The target was an EthD domain-containing protein from Bacteroidota.

Target sequence: MIKFTFLVQKLPGMSLDEFVDYHKNKHAPLFCSIPETELYVRKYVVNHPIVAEGFPKPIYDAVVEISFDSFEDFNTFFSSENYLTKVHPDEPNFFDTSNYIAMANNETVVKAGA

Starting nanobody, numbered sequentially rather than by an antibody scheme: QVQLVESGGGLVQAGDSLTLSCAASGRTDSIKVMGWFRQHPGKEREFVASIIWSNGYTYYADSVKGRFTISRDDVKNMVYLQMNSLKPEDTAVYYCAASLIVGGMESPNNFAYWGQGTQVTVSS

In silico complex, binder last:
């Protein structure tokens, strides 16, 4: 299982609260609504960085983690008809699609959650 | 391990058409997305068009929709940009780019391979 991480910034004209609300309540449900998500996506987590005392101000507005069984499944999902026609067109409604970063990760669970 | 070579740039008049070509060599079997980006003087690279290799699905920047067409020849490992109704604001260095992943097709950050660029100049 491979974890893919996406670092995104909100649209400049959107407030952080509007961005978080859209991501959680519009885009994420849309992402989950297509059949390809059930077929290929093993885990889908959205993280919204916060301003926390003593930490540097975040430069990204979301850190998205999506897990697949393989690079092949990742590429198949993101080239699928329902993703391309239903999910992808929604992306420019809330984040800067011209400047986000994608990376692949090997995940090692050093200590499991309680 | 992927090399990209652009050709077809030049000087044209406003309203003219021009076709850019990009030849891919090396590990071309691994390419998932081909795209065109452009860089205006003093600006960062901006997205123009991209094509998913496996299914031919295309995306265009709003500024070029209806005027530019991206296409591919998967036998020759070529991608083309047909530019019609050229405007002075289309003047830029045009770069061919390739990605081994499908995600992030509009973001230059997610393209690992780049050509040297070809100059397009549109005079009024």
């Amino acid at each position: 299982m491979i974890k893919f991480t996406f670092l995104v910034q909100k649209l400049p004209g959107m407030s952080l609260d509007e961005f978080v609300d859209y991501h959680k309540n519009k885009h994420a449900p849309l992402f989950c609504s297509i059949p390809e998500t059930e077929l290929y996506v093993r885990k889908y987590v959205v993280n919204h960085p916060i301003v926390a005392e003593g930490f540097p101000k975040p430069i990204y507005d979301a850190v998205v983690e999506i897990s697949f069984d393989s690079f092949e499944d990742f590429n198949t999902f993101f080239s699928s008809e329902n993703y391309l026609t239903k999910v992808h067109p929604d992306e420019p409604n809330f984040f800067d699609t011209s400047n986000y970063i994608a990376m692949a990760n090997n995940e090692t669970v050093v200590k499991a959650g309680a | 391990q992927v090399q990209l070579v652009e050709s077809g740039g030049g000087l044209v008049q406003a309203g003219d058409s021009l076709t850019l070509s990009c030849a891919a060599s090396g590990r071309t079997d691994s390419i998932k997305v081909m795209g065109w980006f452009r860089q205006h003087p003093g600006k960062e690279r901006e997205f123009v068009a991209s094509i998913i290799w496996s299914n031919g699905y295309t995306y265009y920047a709003d500024s070029v929709k209806g005027r530019f067409t991206i296409s591919r020849d998967d036998v020759k490992n070529m991608v083309y940009l047909q530019m019609n109704s050229l405007k002075p604001e289309d003047t830029a260095v045009y770069y061919c780019a390739a990605s081994l992943i499908v995600g992030g097709m509009e973001s230059p950050n997610n393209f690992a391979y780049w050509g040297q660029g070809t100059q397009v100049t549109v005079s009024s």

All structures were computer models, and every effect on binding was predicted by scoring them rather than measured.

The first mutant carried Val102Pro in the binder's CDR3. Val102 lay against the target's helical residues Asn75, Phe78 and Ser79, and its backbone hydrogen-bonded to Asn75. The mutant was predicted to bind far more weakly than the starting design, which remained the template. It could not be placed reliably on the target. Proline lacks an amide hydrogen and restricts the backbone, so it may have disturbed the bond to Asn75 or the shape of the loop.

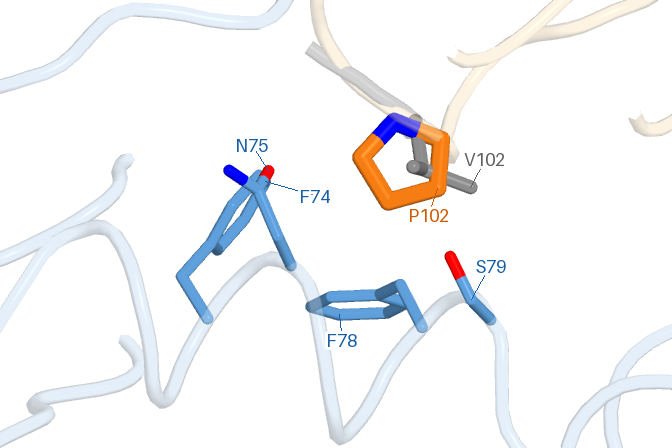
Val102Pro, with the old side chain in gray, the new one in orange, and target residues Phe74, Asn75, Phe78 and Ser79 in blue. These views use one predicted model apiece and draw its polar contacts as dashes; the text counts only contacts that most of the models share.

Asn55Arg changed a CDR2 residue that hydrogen-bonded to the backbone of target Ser79. By the score, this mutant was inferior to the template. Arginine kept the bond and reached target Ser80 and Glu81, but binder Ile52, Tyr59 and Val102 each lost some packing. Accommodating the longer side chain probably shifted the rest of the interface.

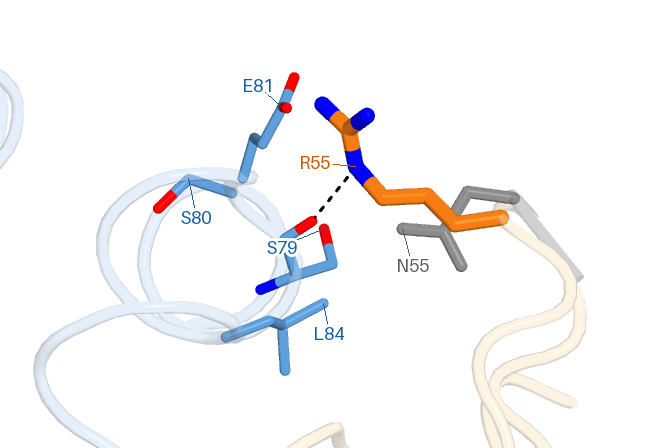
Asn55Arg with target Ser79, Ser80, Glu81 and Leu84.

In CDR3, Ser107Phe replaced a serine that rested on Ser98 and Asn99 in a target loop and hydrogen-bonded to the backbone of target Tyr100. Predicted binding was much weaker. No dependable pose emerged, though a phenyl ring may simply have been too large for a site so close to the target's backbone.

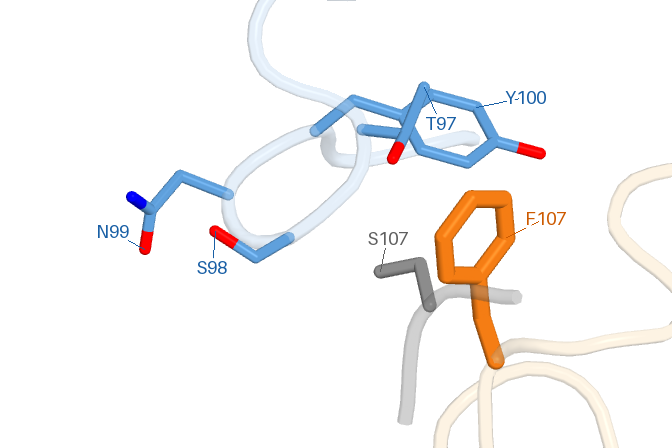
Ser107Phe beside the target loop from Thr97 to Tyr100.

The next mutant combined Ile52Glu in CDR2 with Leu100Ile in CDR3. Binder Ile52 packed against target Ser79 and Leu84, while binder Leu100 only grazed target Asn75. The pair was far inferior by the score and gave no trustworthy pose. Placing a charge against the hydrophobic Leu84 was a plausible cause, but the two mutations were not separated.

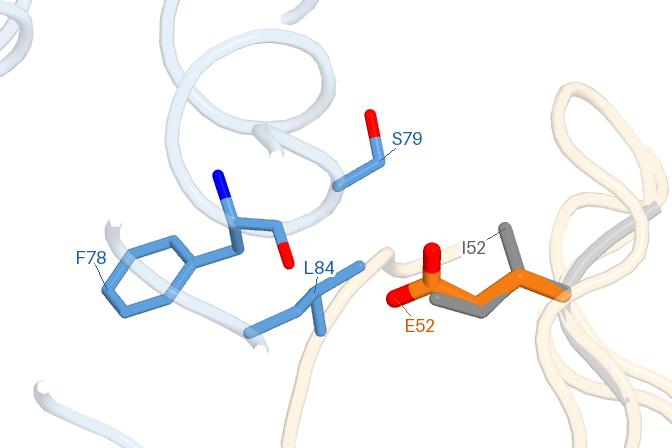
Ile52Glu, laid onto the template's pose, with target Phe78, Ser79 and Leu84.

Ser107Tyr returned to the serine that touched target Ser98 and Asn99 and bonded to the Tyr100 backbone. This mutant was predicted to bind far more weakly, and its position on the target was uncertain. Having a hydroxyl, as serine does, did not rescue the aromatic ring, which suggested that bulk was the difficulty.

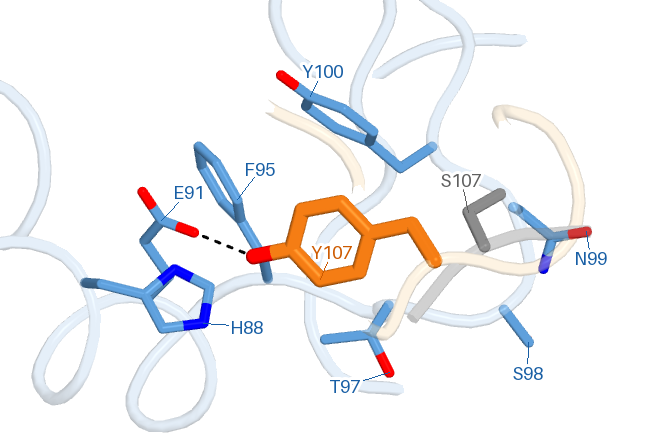
Ser107Tyr with target His88, Glu91, Phe95 and Thr97 to Tyr100.

Ser107Asn put an amide in place of the same serine, alongside target Ser98, Asn99 and Tyr100. The mutant was predicted to bind more tightly and became the template. Asn107 kept the hydrogen bond to the Tyr100 backbone and packed against Ser98 and Tyr100. Nearby, binder Glu106 gained packing and a hydrogen bond with target Thr97, and binder Asn109 moved a hydrogen bond from the backbone of target Asn99 to that of Tyr100. Packing was lost between Asn109 and target Ile101, and between binder Tyr59 and target Leu84. A compact polar side chain seemed to seat this stretch of CDR3 better along the target loop.

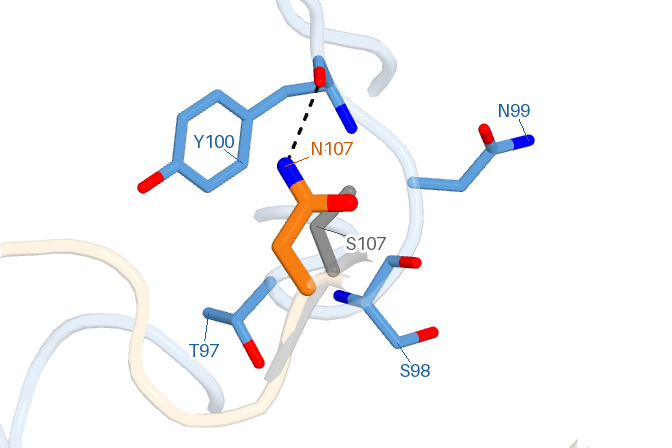
Ser107Asn with target Thr97, Ser98, Asn99 and Tyr100.

Ile52Gln altered the isoleucine lying on target Ser79 and Leu84. The score placed it far below the template. Glutamine still touched both residues and added a hydrogen bond to the backbone of target Phe78, so the contacts alone did not explain the drop. Together with the earlier glutamate mutant, it suggested that a polar group here cost more to strip of water than it recovered in bonding.

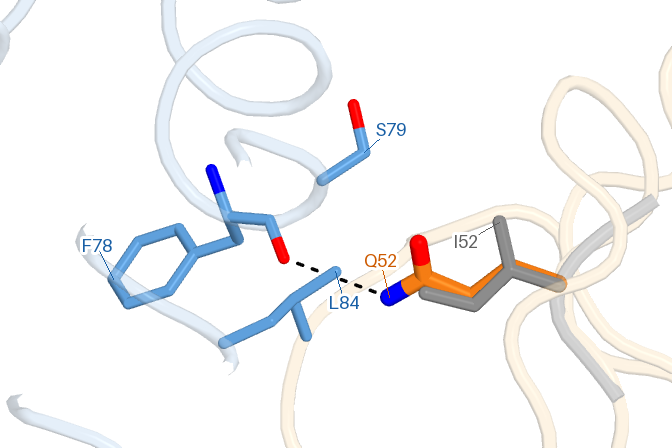
Ile52Gln near target Phe78, Ser79 and Leu84.

Asn55Leu exchanged the amide bonded to the backbone of target Ser79 for a hydrophobic group of similar size. Much weaker binding was predicted. Leucine touched Ser79 but could not hydrogen-bond to it. Binder Tyr57 also lost its bond to the backbone of target Leu84, and binder Ile52 came off Ser79. These losses apparently outweighed a new contact between binder Met105 and target His88.

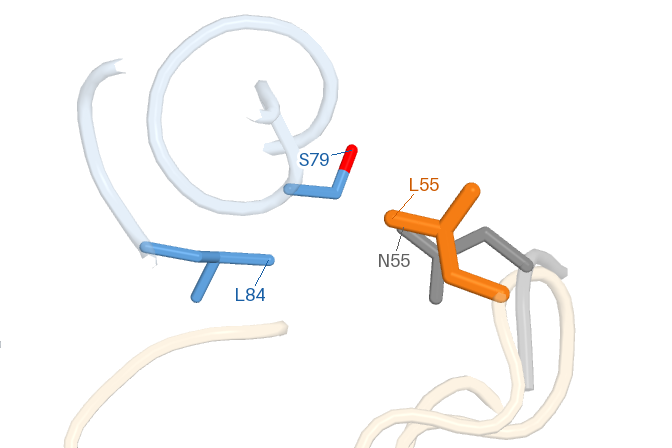
Asn55Leu with target Ser79 and Leu84.

Tyr59Asn and Asn107Arg were made together. In the template, Tyr59 leaned on target His88, and Asn107 engaged target Ser98 and Tyr100. The double mutant was far inferior by the score. Asn59 hardly reached His88. Arg107 kept the backbone bond and also touched target Asn99, but binder Glu106 lost its hold on target Thr97 and binder Asn109 lost its bond to Asn99. The missing aromatic ring, crowding by arginine, or both could have been responsible.

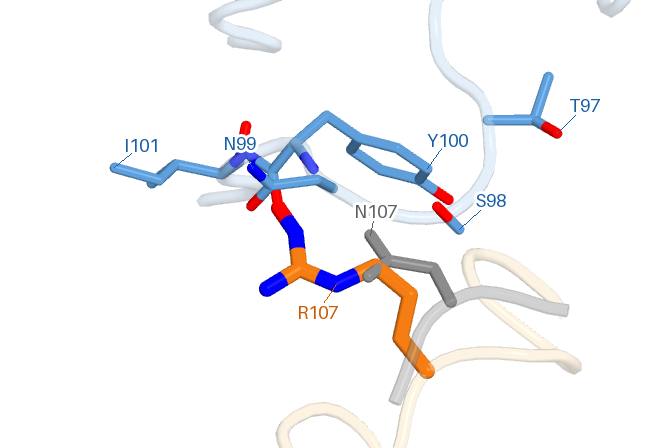
Asn107Arg beside target residues Thr97 to Ile101.

Asn55Tyr placed a ring where asparagine had bonded to the backbone of target Ser79. The mutant was predicted to bind far more weakly. Tyrosine made only glancing contact with Ser79, and the bond from binder Tyr57 to the target Leu84 backbone disappeared again. Of the replacements at position 55, only arginine had kept the Ser79 bond, and it had cost the least, so that bond probably mattered.

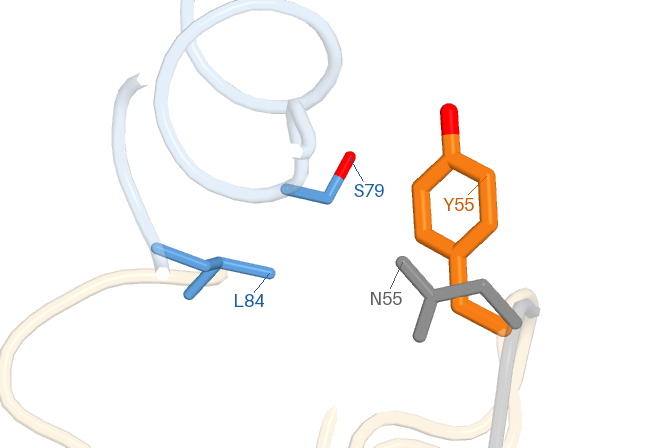
Asn55Tyr with target Ser79 and Leu84.

Gly103Pro changed a CDR3 glycine that only brushed target Phe78 and Tyr100. It was superior by the score and joined Ser107Asn in the template. The proline ring packed against target Phe74 and Phe78. It likely supplied a nonpolar surface for these aromatic side chains, and it may also have stiffened the loop in a suitable shape.

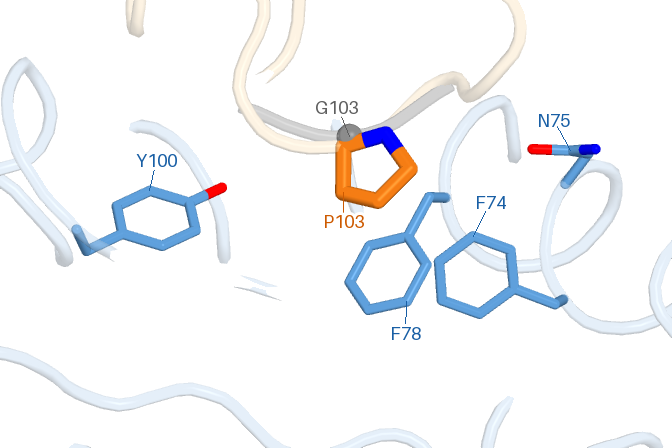
Gly103Pro with target Phe74, Asn75, Phe78 and Tyr100.

Met105Leu was paired with Asn110Val, both in CDR3. Met105 had no consistent contact with the target, and Asn110 hydrogen-bonded to target Tyr100. Tighter binding was predicted, and both mutations were carried forward. Leu105 just skimmed target Leu84 and His88, while Val110 gave up the hydrogen bond and scarcely met target Ala102. These contacts did not account for the gain, and neither mutation could be credited alone.

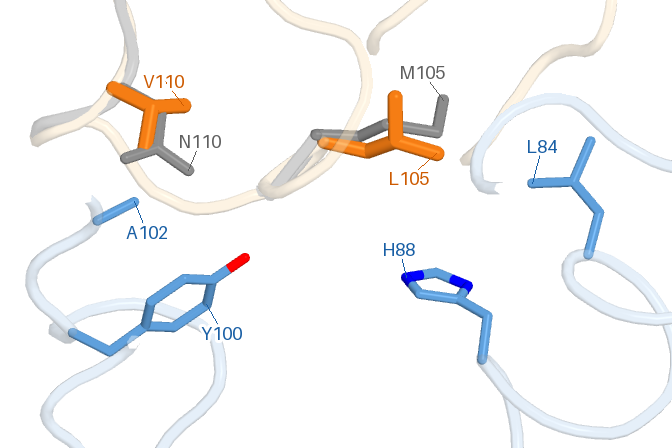
Met105Leu and Asn110Val with target Leu84, His88, Tyr100 and Ala102.

Another mutant carried Ile101Phe and Val102Pro. Binder Ile101 sat on target Phe74, and Val102 contacted target Asn75, Phe78 and Ser79, with a backbone bond to Asn75. By the score it was far inferior to the template. Phe101 stayed on Phe74, but Pro102 lost the hydrogen bond and the Ser79 contact, and Lys32 in the binder's CDR1 came away from Asn75. Since Val102Pro alone had been very costly in the starting design, proline was the likelier cause.

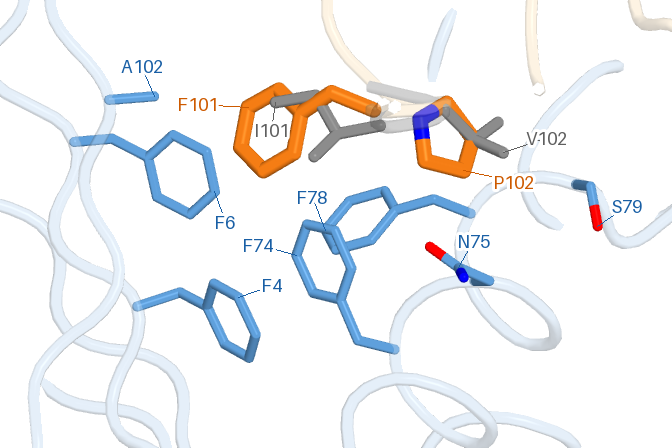
Ile101Phe and Val102Pro with target residues including Phe74, Asn75, Phe78 and Ser79.

Ser54Val was combined with Glu106Tyr. Ser54 lay at the fringe of target Ser79, whereas Glu106 hydrogen-bonded to target His88 and Thr97 and packed against the latter. The mutant was predicted to bind more weakly. Val54 remained peripheral, and Tyr106 touched both His88 and Thr97 but bonded only to His88. Binder Asn107 gained contact with target Asn99, while binder Ile52 left Ser79. Losing the Thr97 bond may have mattered most, although neither mutation was tested singly.

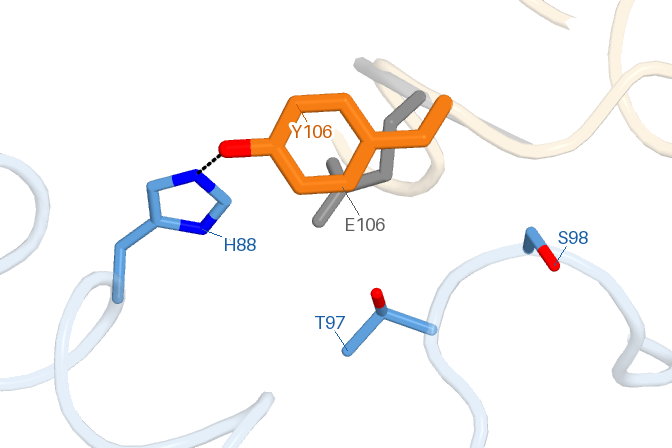
Glu106Tyr with target His88, Thr97 and Ser98.

Ile101Tyr and Val102Asn replaced the aliphatic pair covering target Phe74, Asn75, Phe78 and Ser79. The result was inferior by the score. All of that packing persisted, as did the backbone bond, and Asn102 added a hydrogen bond to the Asn75 backbone. The contacts therefore gave no clear explanation, though more polar side chains may have suited the two phenylalanines less well.

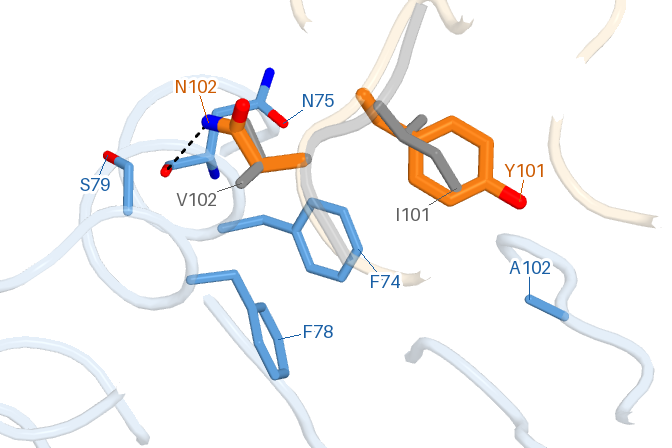
Ile101Tyr and Val102Asn with target Phe74, Asn75, Phe78, Ser79 and Ala102.

Pro103Val and Glu106Tyr changed the proline on target Phe74 and Phe78 and the glutamate bonded to target His88 and Thr97. Predicted binding fell sharply. Val103 still met both phenylalanines, and Tyr106 lay against His88 and Thr97 without bonding to either. Binder Ile52 and Asn55 lost their interactions with target Ser79, and binder Asn109 lost its bond to the target Tyr100 backbone. New contacts from binder Tyr57 to target Glu81 and binder Asn107 to target Asn99 did not compensate. The drop exceeded that of the other Glu106Tyr mutant, hinting that proline's rigidity contributed beyond its packing.

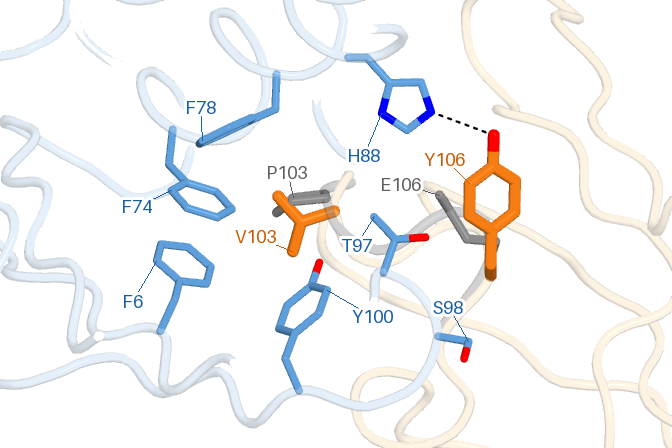
Pro103Val and Glu106Tyr with target residues including Phe74, Phe78, His88 and Thr97.

Asn107Ser restored the original residue where asparagine touched target Ser98 and Tyr100 and bonded to the Tyr100 backbone. The reversion was far inferior by the score. Serine made the same direct contacts, but binder Asn109 lost its bond to the Tyr100 backbone and returned to target Ile101. Binder Ile52 also left target Ser79, and binder Pro103 reached target Phe6. The Asn109 bond had thus come and gone with Asn107, suggesting that asparagine worked partly by positioning its neighbors.

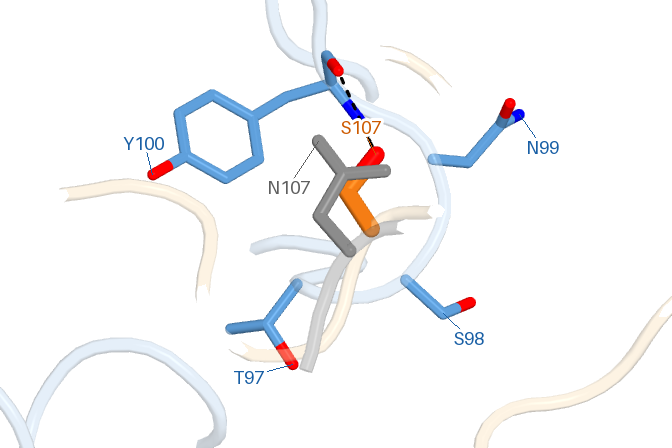
Asn107Ser beside the target loop from Thr97 to Tyr100.

Leu105Tyr enlarged a residue that made only faint contact with target Leu84 and His88. The mutant was predicted to bind more weakly than the template. Tyrosine packed against both and hydrogen-bonded to His88, but binder Glu106 now lay close to target Glu91. Repulsion between the two carboxylates may have outweighed the added contacts.

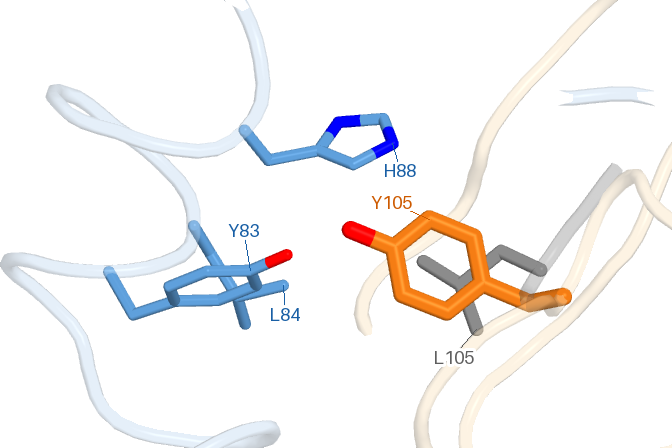
Leu105Tyr with target Tyr83, Leu84 and His88.

Glu106Leu removed the carboxylate from the residue bonded to target His88 and Thr97. The score rated this mutant inferior. Leucine made neither bond and only grazed target His88, Thr97 and Ser98. Elsewhere, binder Tyr57 gained a bond to target Glu81 and binder Ile52 slipped off target Ser79. As with tyrosine, the likely shortcoming was an inability to bond to both of glutamate's partners.

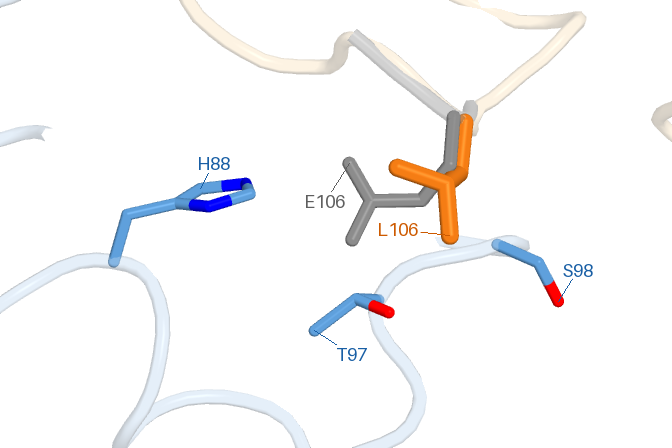
Glu106Leu with target His88, Thr97 and Ser98.

The best design overall carried Gly103Pro, Met105Leu, Ser107Asn and Asn110Val. It was predicted to bind far more tightly than the starting nanobody, and its interface was modelled with confidence.

Final sequence: QVQLVESGGGLVQAGDSLTLSCAASGRTDSIKVMGWFRQHPGKEREFVASIIWSNGYTYYADSVKGRFTISRDDVKNMVYLQMNSLKPEDTAVYYCAASLIVPGLENPNVFAYWGQGTQVTVSS

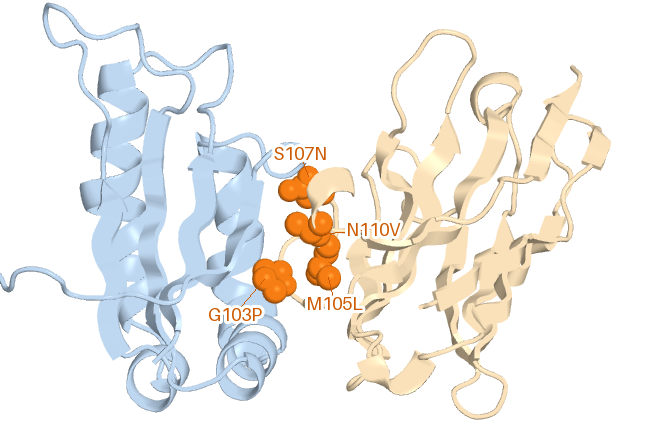
The final complex, with the target in pale blue, the binder in pale orange and the side chains that differ from the start as orange spheres.

The predictions favored a binder whose CDR3 was nonpolar against the target's helix and polar along its loop. Binder Ile101, Val102 and Pro103 covered target Phe74 and Phe78, with the Val102 backbone free to bond to target Asn75. Binder Glu106 bridged target His88 and Thr97, while binder Gly104, Asn107 and Asn109 hydrogen-bonded to target Tyr100. In CDR2, the preferred residues were a hydrophobic Ile52 on target Leu84 and a short, polar Asn55 at the backbone of target Ser79, with binder Tyr57 and Tyr59 resting on target Leu84 and His88. Binder Leu105 and Val110 were favored as a pair despite making little contact.

The predictions disfavored proline at binder position 102, aromatic rings at 107, polar residues at 52, tyrosine at 105, and every tested replacement of Asn55 or Glu106. Extra hydrogen bonds did not improve predicted binding when they came with polar groups on a hydrophobic patch or with like charges close together.